# Mutating a minibinder against a peptidyl-prolyl isomerase

The target is a peptidyl-prolyl cis-trans isomerase from Gammaproteobacteria.

Target sequence: MSIVVGPGCRIRLRFRLELTHGELVDETPNEGATFLYGDGNLPEAFERRLFGMAVNEHQCFDVPSEEAFGPRREENIQRIDRGRFSADIGLESGLVVSFADAQDAELPGVVIDLDAETATVDFNHPLAGKDLRFDVTILAVERVSNEIARSR

Starting binder sequence: MIERIEFDLSGLNSNFTEKQKKLLKKGRKFFDDYYEDEEFEEEYEEFLEKLSLKDKLLIYRYYKRMRRYRRRRR

The predicted pose of the binder on its target:
């Protein structure tokens, strides 16, 4: 009898993460990646889908944006006067710029549109609003001590 | 180098934690430091290898855009 993915297990898995039209977002190498179930390595929605999988099992999960990286938020799309950018920056759609406040907090933003007076900058996570496909093969599962996994 | 612009961030509804914001800043600095380095790809893969999948996904797609547009600007 083989054990299955769940709390108290170390897991080795191989995955591919794609947008729904097939564009690759990330993948493991063939030998896979190893982690403990519940250690925070995976986002909860991805990890929850692994529960109960056995060695050599292959599954392809659809993860809706609400469970993945959330919605795109309108307030994170900002119109910024072109005069705020240096004259030699070469503004164009797709340009990434770092935006910082007086406290040295900083976020990247991507130029998504331009007109004669403004650049429209998107501060959303690049995967916000995207439905994902999570293609996973379990390569190994082993039980580890519950004392070690949940000590104190 | 990635252009850096002073901007009031208070109007944003970021879904990044403070830890994630620090990671994004670190990634930007890594890019600026190694942008033209011949070993950039190797160094960057080593940087990513130390991250959880959750943190890697935070910066992976974003970094890919950064690199592509930088290469076009030659």

All structures and effects on binding described here were computed, and none has been tested experimentally.

## Trial 1: R28A/L57A/R72H

In the starting design, the first baseline, binder R28 and R72 formed salt bridges with target E106 and E92, while binder L57 packed against target L17 and F69.

The modelled interface deteriorated sharply, leaving no reliable pose. Removing charge pairs and hydrophobic bulk together may have been too costly, but no single mutation could be blamed.

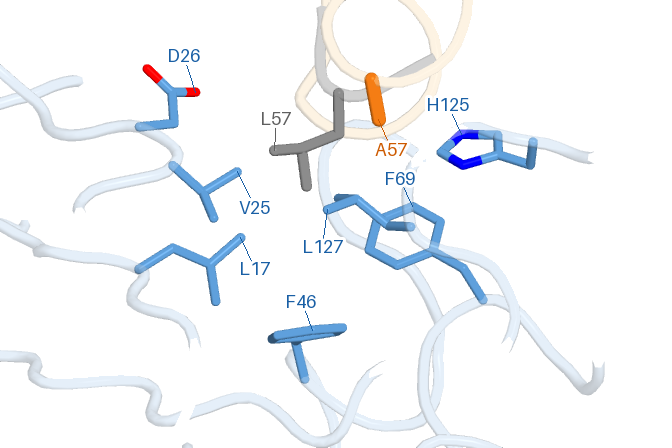
L57A near target L17 and F69, with the old side chain gray, the new one orange and target residues blue. Here and below, any dashes link polar atoms that lie close in one sampled model; the text counts only contacts that most of the models share.

## Trial 2: L9I/Y60M

Binder L9, in a loop, lay against target D101, A105 and E106. Binder Y60 only grazed target V25.

Predicted binding was essentially unchanged, so the baseline stayed. I9 kept leucine's contacts and added target F99, while M60 met target D26. Isoleucine probably filled the space about as well as leucine.

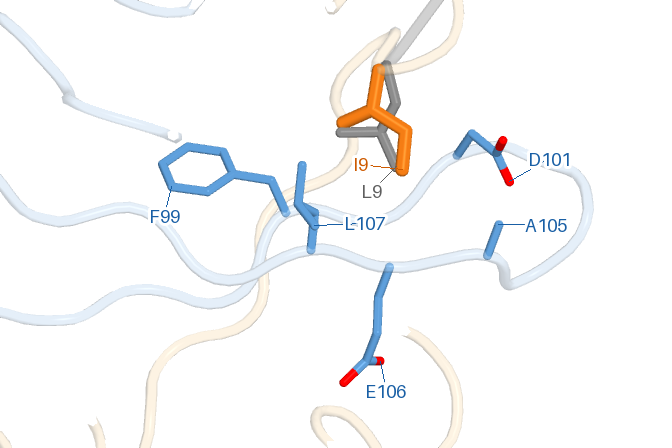
L9I beside target F99, D101, A105 and E106.

## Trial 3: L12F/R28M/K64Y

Binder L12 rested on target Q78 and F123, R28 paired with target E106, and K64 brushed target L24.

The variant scored below the baseline and was dropped. F12 additionally reached target L107, M28 traded the salt bridge for packing on target S98, E106 and P108, and Y64 found no stable partner. Broader packing did not guarantee a better design.

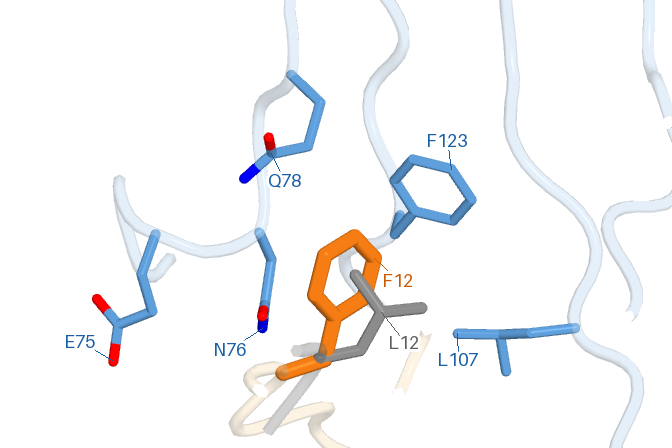
L12F among target Q78, L107 and F123.

## Trial 4: E3A/R65K

Binder E3 hydrogen-bonded to target S86, touched I89 and paired its backbone with S98. Binder R65 skimmed target V96 and V110.

The modelled interface improved, and E3A/R65K entered the baseline. A3 kept the I89 contact and backbone pairing, while K65 made no lasting contact. Alanine may suit the greasy I89 better than a carboxylate, but with the S86 bonds and salt bridges elsewhere lost, the contacts did not explain the gain.

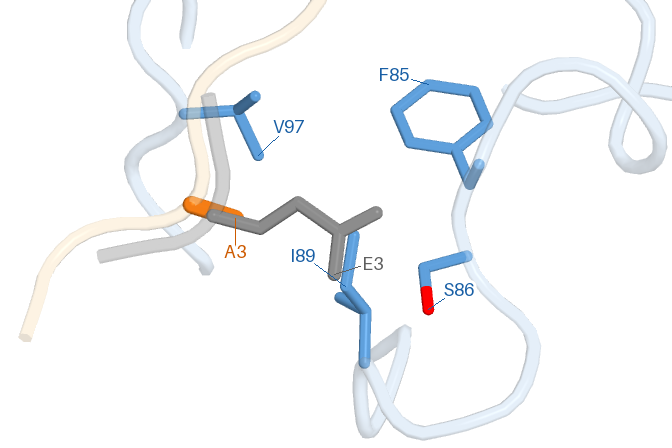
E3A next to target F85, S86, I89 and V97.

## Trial 5: I2A/I5A/L53D

Binder I2 touched target V97, and I5, on the binder's strand, packed against target F85, V97 and F99. Binder L53 lay on target F15 and L42.

This design was predicted to bind more weakly and was set aside. A2 and A5 both lost V97, although A5 kept its backbone pairing. D53 retained only a backbone hydrogen bond to target N41. Stripping hydrophobic contact from two separate patches was the likely cause.

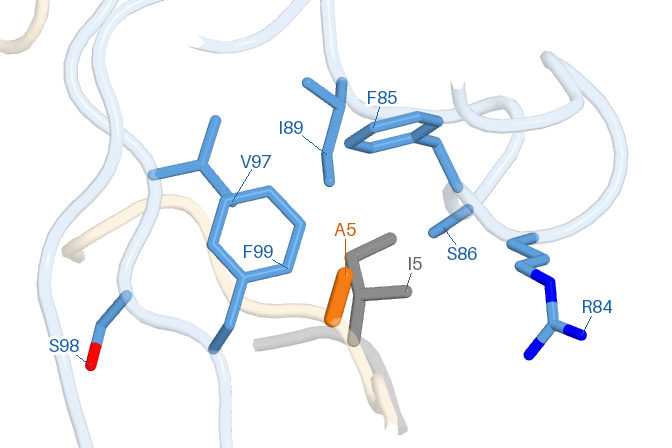
I5A facing target F85, V97 and F99.

## Trial 6: L24M/Y62F

Binder L24 touched target P108. Binder Y62 covered target V96, P108, V110 and P126 and hydrogen-bonded to the backbone of target N124.

The pair scored below the baseline, which stood. Both new residues preserved the packing, but F62 had no hydroxyl for the N124 bond. Either that loss or the more flexible methionine could have mattered here.

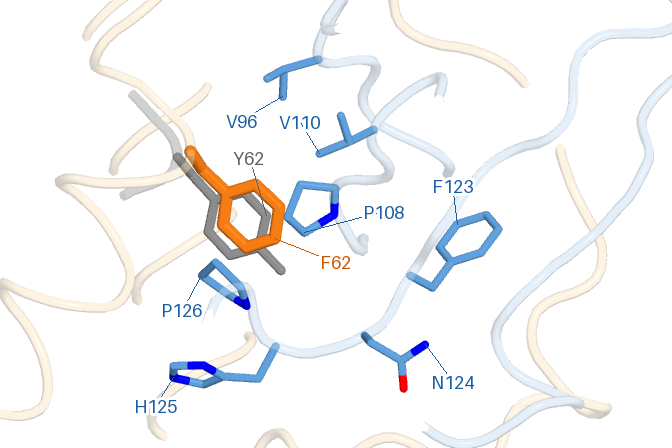
Y62F with target V96, P108, V110, N124 and P126.

## Trial 7: L9V/R28M/L53Y

Binder L9 adjoined target D101, A105 and E106, R28 bridged to E106, and L53 sat on target F15 and L42.

The prediction hardly moved, and the baseline was kept. V9 shifted onto target F99, A105 and L107, and Y53 kept F15 but lost L42. M28 again packed on target S98, E106 and P108, suggesting that a long nonpolar chain could stand in for the salt bridge.

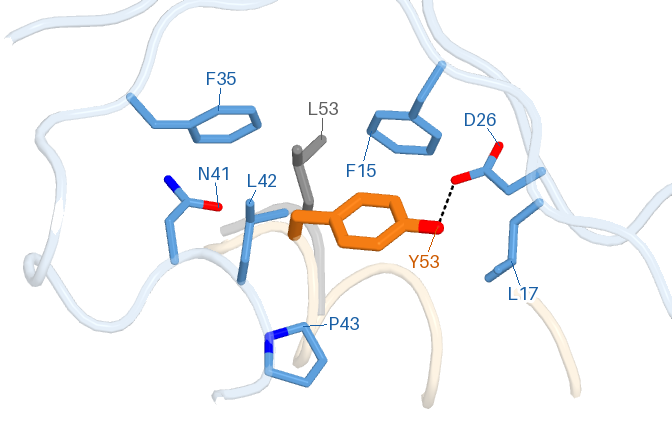
L53Y near target F15, N41 and L42.

## Trial 8: R4K/L9E/R28S

Binder R4 formed salt bridges with target D104 and E106. Binder L9 and R28 also contacted E106, and L9 touched target D101.

Predicted binding weakened greatly, with no trustworthy pose, and the mutations were discarded. E9 would have put a negative charge among target carboxylates just as R28S removed a positive one, making repulsion a plausible explanation.

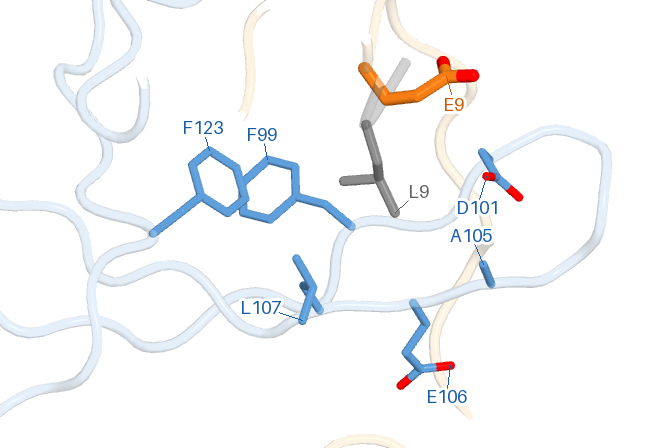
L9E laid onto the baseline's pose, near target D101, A105 and E106.

## Trial 9: L9I/S52A/Y62Q

Binder L9 lay along target D101, A105 and E106, S52 touched target N41, and Y62 covered the target patch around V96 and P108.

The modelled interface deteriorated, leaving the baseline in place. I9 and A52 kept their predecessors' contacts, but Q62 only skimmed the patch. Since L9I had been tolerated in trial 2, losing the aromatic ring was the likeliest cause.

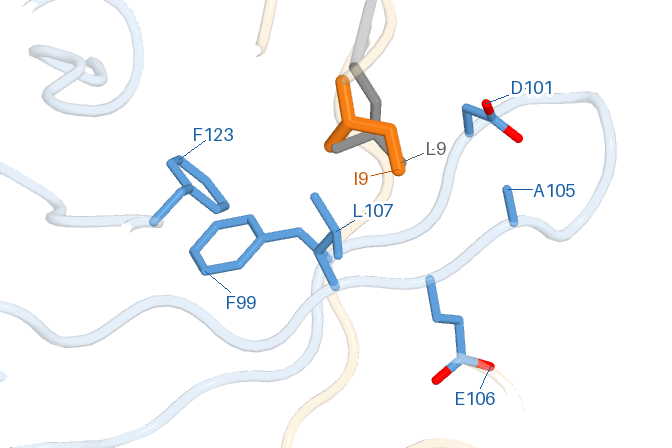
L9I alongside target D101, A105, E106 and L107.

## Trial 10: S14Y/R68I

Binder S14 lightly touched target R73, N76 and L107, while binder R68 had no consistent partner.

The variant scored level with the baseline and was not adopted. Y14 packed on target N76 and L107 and hydrogen-bonded to the backbone of F123; I68 made no steady contact. Binder F16 and L24 lost packing elsewhere, perhaps cancelling the gain.

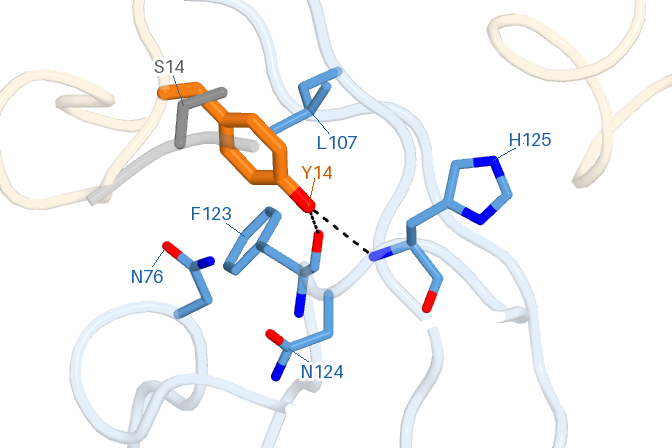
S14Y with target N76, L107 and F123.

## Trial 11: F7E/L12F/R28Q

Binder F7 nestled among target Q78, I80, F99 and F123. Binder L12 shared Q78 and F123, and R28 paired with target E106.

The design scored far below the baseline, had no dependable pose and was abandoned. Placing a charge in the largely hydrophobic site of F7 was probably costly, though the other mutations may have contributed.

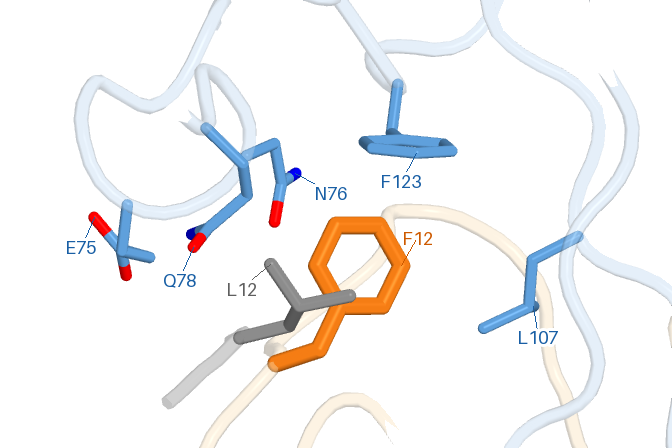
L12F near target N76, Q78, L107 and F123.

## Trial 12: L24F/Y62V/Y69K

Binder L24 and Y62 both touched target P108, with Y62 extending over V96, V110 and P126. Binder Y69 had no stable contact.

The mutations were predicted to weaken binding and were not kept. F24 spread over target S98 and E106 to P108, and K69 reached target L95, but V62 merely grazed V96. As with glutamine, the patch seemed to miss a broad ring.

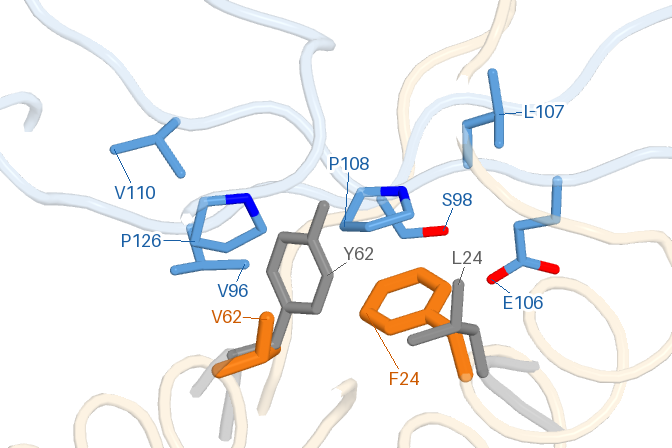
Y62V and L24F around target V96, L107, P108 and P126.

## Trial 13: L53Y/Y62F/Y69S

Binder L53 packed on target F15 and L42, Y62 lay on the patch around target P108 while bonding to N124, and Y69 lacked a steady partner.

This combination was predicted to bind more tightly and became the baseline. Y53 held F15 and L42 and added packing and a hydrogen bond with target D26. F62 stayed on P108, V110 and P126, and S69 remained unengaged. The D26 bond, absent in trial 7, may have helped, but L53Y and Y62F had each appeared earlier without a gain, so their context seemed to matter.

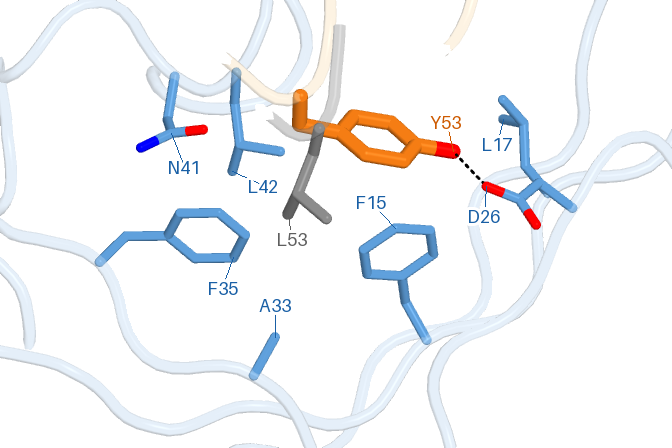
L53Y among target F15, D26, N41 and L42.

## Trial 14: R4K/F7Y/K65R

Binder R4 bridged to target D104 and E106, F7 sat among target Q78, I80, F99 and F123, and K65 had no regular contact.

The modelled interface neither improved nor deteriorated appreciably, so the baseline remained. K4 kept the salt bridges, Y7 added a hydrogen bond to Q78, and R65 paired with target D26. These additions may have gained little because polar groups give up bonds to water when they pair.

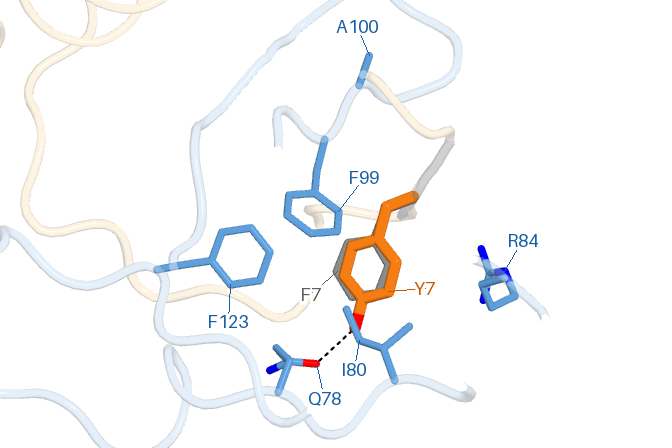
F7Y facing target Q78, I80, F99 and F123.

## Trial 15: L9Q/K25Y/L57M

Binder L9 packed on target D101, A105 and E106. Binder K25 formed a salt bridge and a hydrogen bond with target D104, and L57 touched target D26.

Much weaker binding was predicted, and the variant was rejected. Q9 hydrogen-bonded to the backbone of target F99 and A105 but packed less, Y25 lost D104, and M57 added target L17 and V25. A polar residue at position 9 and the missing positive charge were the likeliest causes.

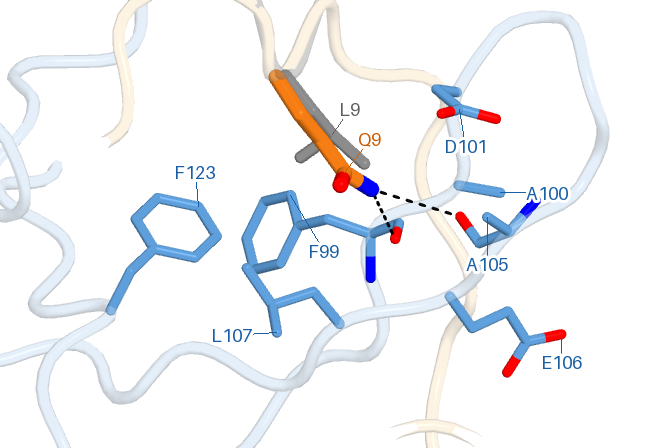
L9Q beside target F99, D101 and A105.

## Trial 16: F7Y/L58I/R61P

Binder F7 occupied the site lined by target I80, F99 and F123. In the binder's third helix, L58 touched target H125 and R61 touched P126.

The modelled interface improved greatly, and all three mutations joined the baseline. Y7 hydrogen-bonded to target Q78, and P61 packed across H125, P126 and L127. The backbones of I58 and binder L57 bonded to H125, and binder K56 regained a salt bridge with target D26. Proline usually disrupts helices, but here it may have let this segment settle against the target loop. F7Y had brought no net gain in trial 14, which pointed toward the helix mutations without proving it.

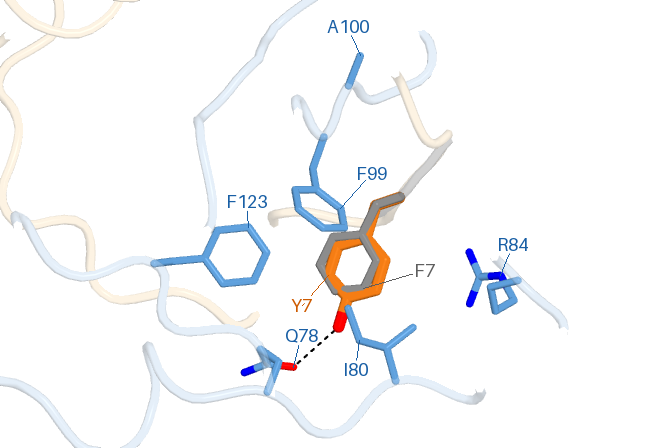
F7Y with target Q78, I80, F99 and F123.

## Trial 17: R4K/S52D/R73G

Binder R4 bonded to target S98, D104 and E106, and S52 touched target N41. Binder R73 hydrogen-bonded to the backbone of target I89 and G90 and formed a salt bridge with E92.

The variant fell far below the baseline and was dropped. K4 kept the salt bridges and D52 still touched N41, but G73 made no stable contact. With R4K tolerated in trial 14, losing the C-terminal anchor was the leading suspect, though S52D could also have hurt.

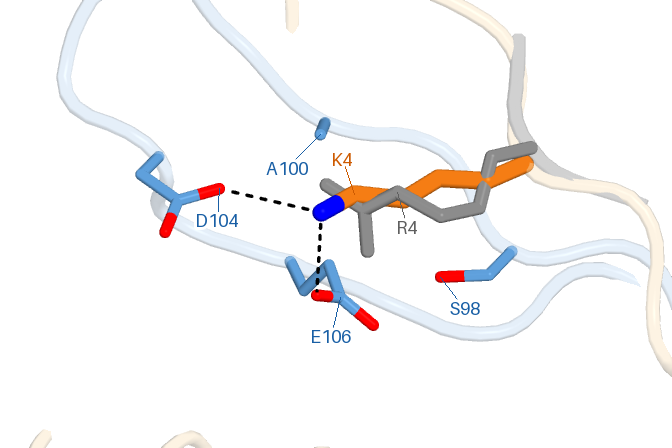
R4K near target S98, A100, D104 and E106.

## Trial 18: P61I/R73V

Binder P61 lay across target H125, P126 and L127, while binder R73 held target I89, G90 and E92.

The pair was predicted to weaken binding substantially, so the baseline stood. I61 lost H125, and V73 disengaged, as glycine had. This supported a role for arginine's reach and charge, although removing the proline may have mattered too.

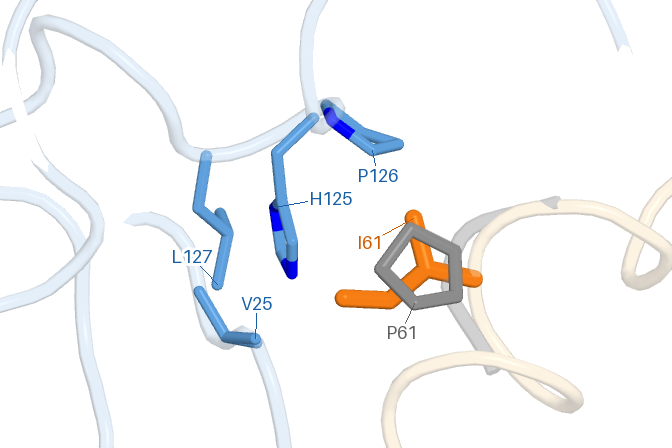
P61I against target H125, P126 and L127.

## Trial 19: R4I/R72L

Binder R4 hydrogen-bonded to target S98 and bridged to D104 and E106. Binder R72 paired with target E92.

The design scored below the baseline and was not kept. I4 only brushed target S98 and A100, and L72 had no lasting partner. Nonpolar side chains probably could not replace the salt bridges at these acidic sites.

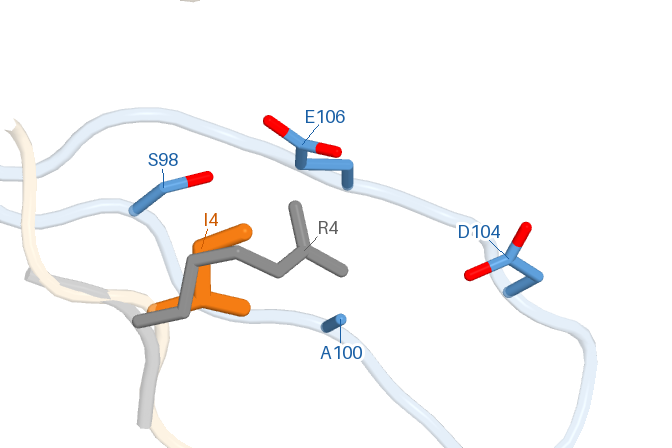
R4I beside target S98, A100, D104 and E106.

## What the predictions favor

The best design came from trial 16. It carried E3A/F7Y/L53Y/L58I/R61P/Y62F/R65K/Y69S and was predicted to bind far more tightly than the starting design.

Final binder sequence: MIARIEYDLSGLNSNFTEKQKKLLKKGRKFFDDYYEDEEFEEEYEEFLEKLSYKDKLIIYPFYKKMRRSRRRRR

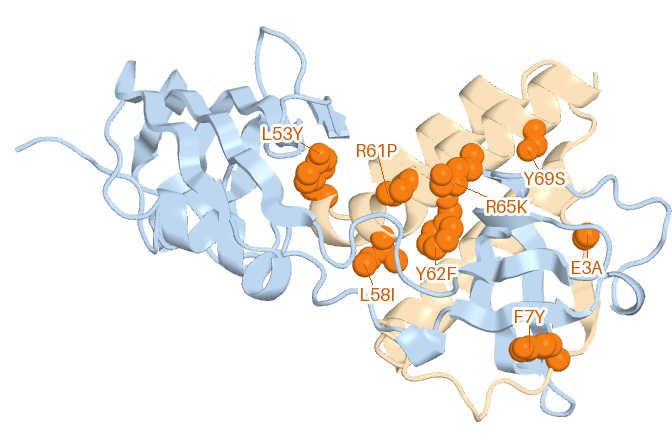
The whole final complex, with the target pale blue, the binder pale orange and side chains that differ from the start as orange spheres.

Because every trial combined mutations, the preferences at individual positions are inferences. The predictions favor a binder strand whose backbone pairs with target S98 and A100, with a sizeable hydrophobic residue at binder position 5 and an aromatic ring at 7 against the target's F85, V97, I80, F99 and F123. Position 9 suits an aliphatic side chain.

Along the binder's third helix, they favor tyrosine at 53 near target F15, D26 and L42, leucine at 57 against L17 and F69, and isoleucine at 58 with proline at 61 beside H125 to L127. Position 62 needs an aromatic ring over target V96, P108, V110 and P126.

Positive residues at binder positions 4, 25 and 28 complement target D104 and E106, although methionine could serve at 28. Arginines at binder positions 72 and 73 suit target E92 and the nearby backbone. The predictions argue against removing these charges, putting glutamate or glutamine at 9, putting acids at 7 or 53, or giving up the ring at 62.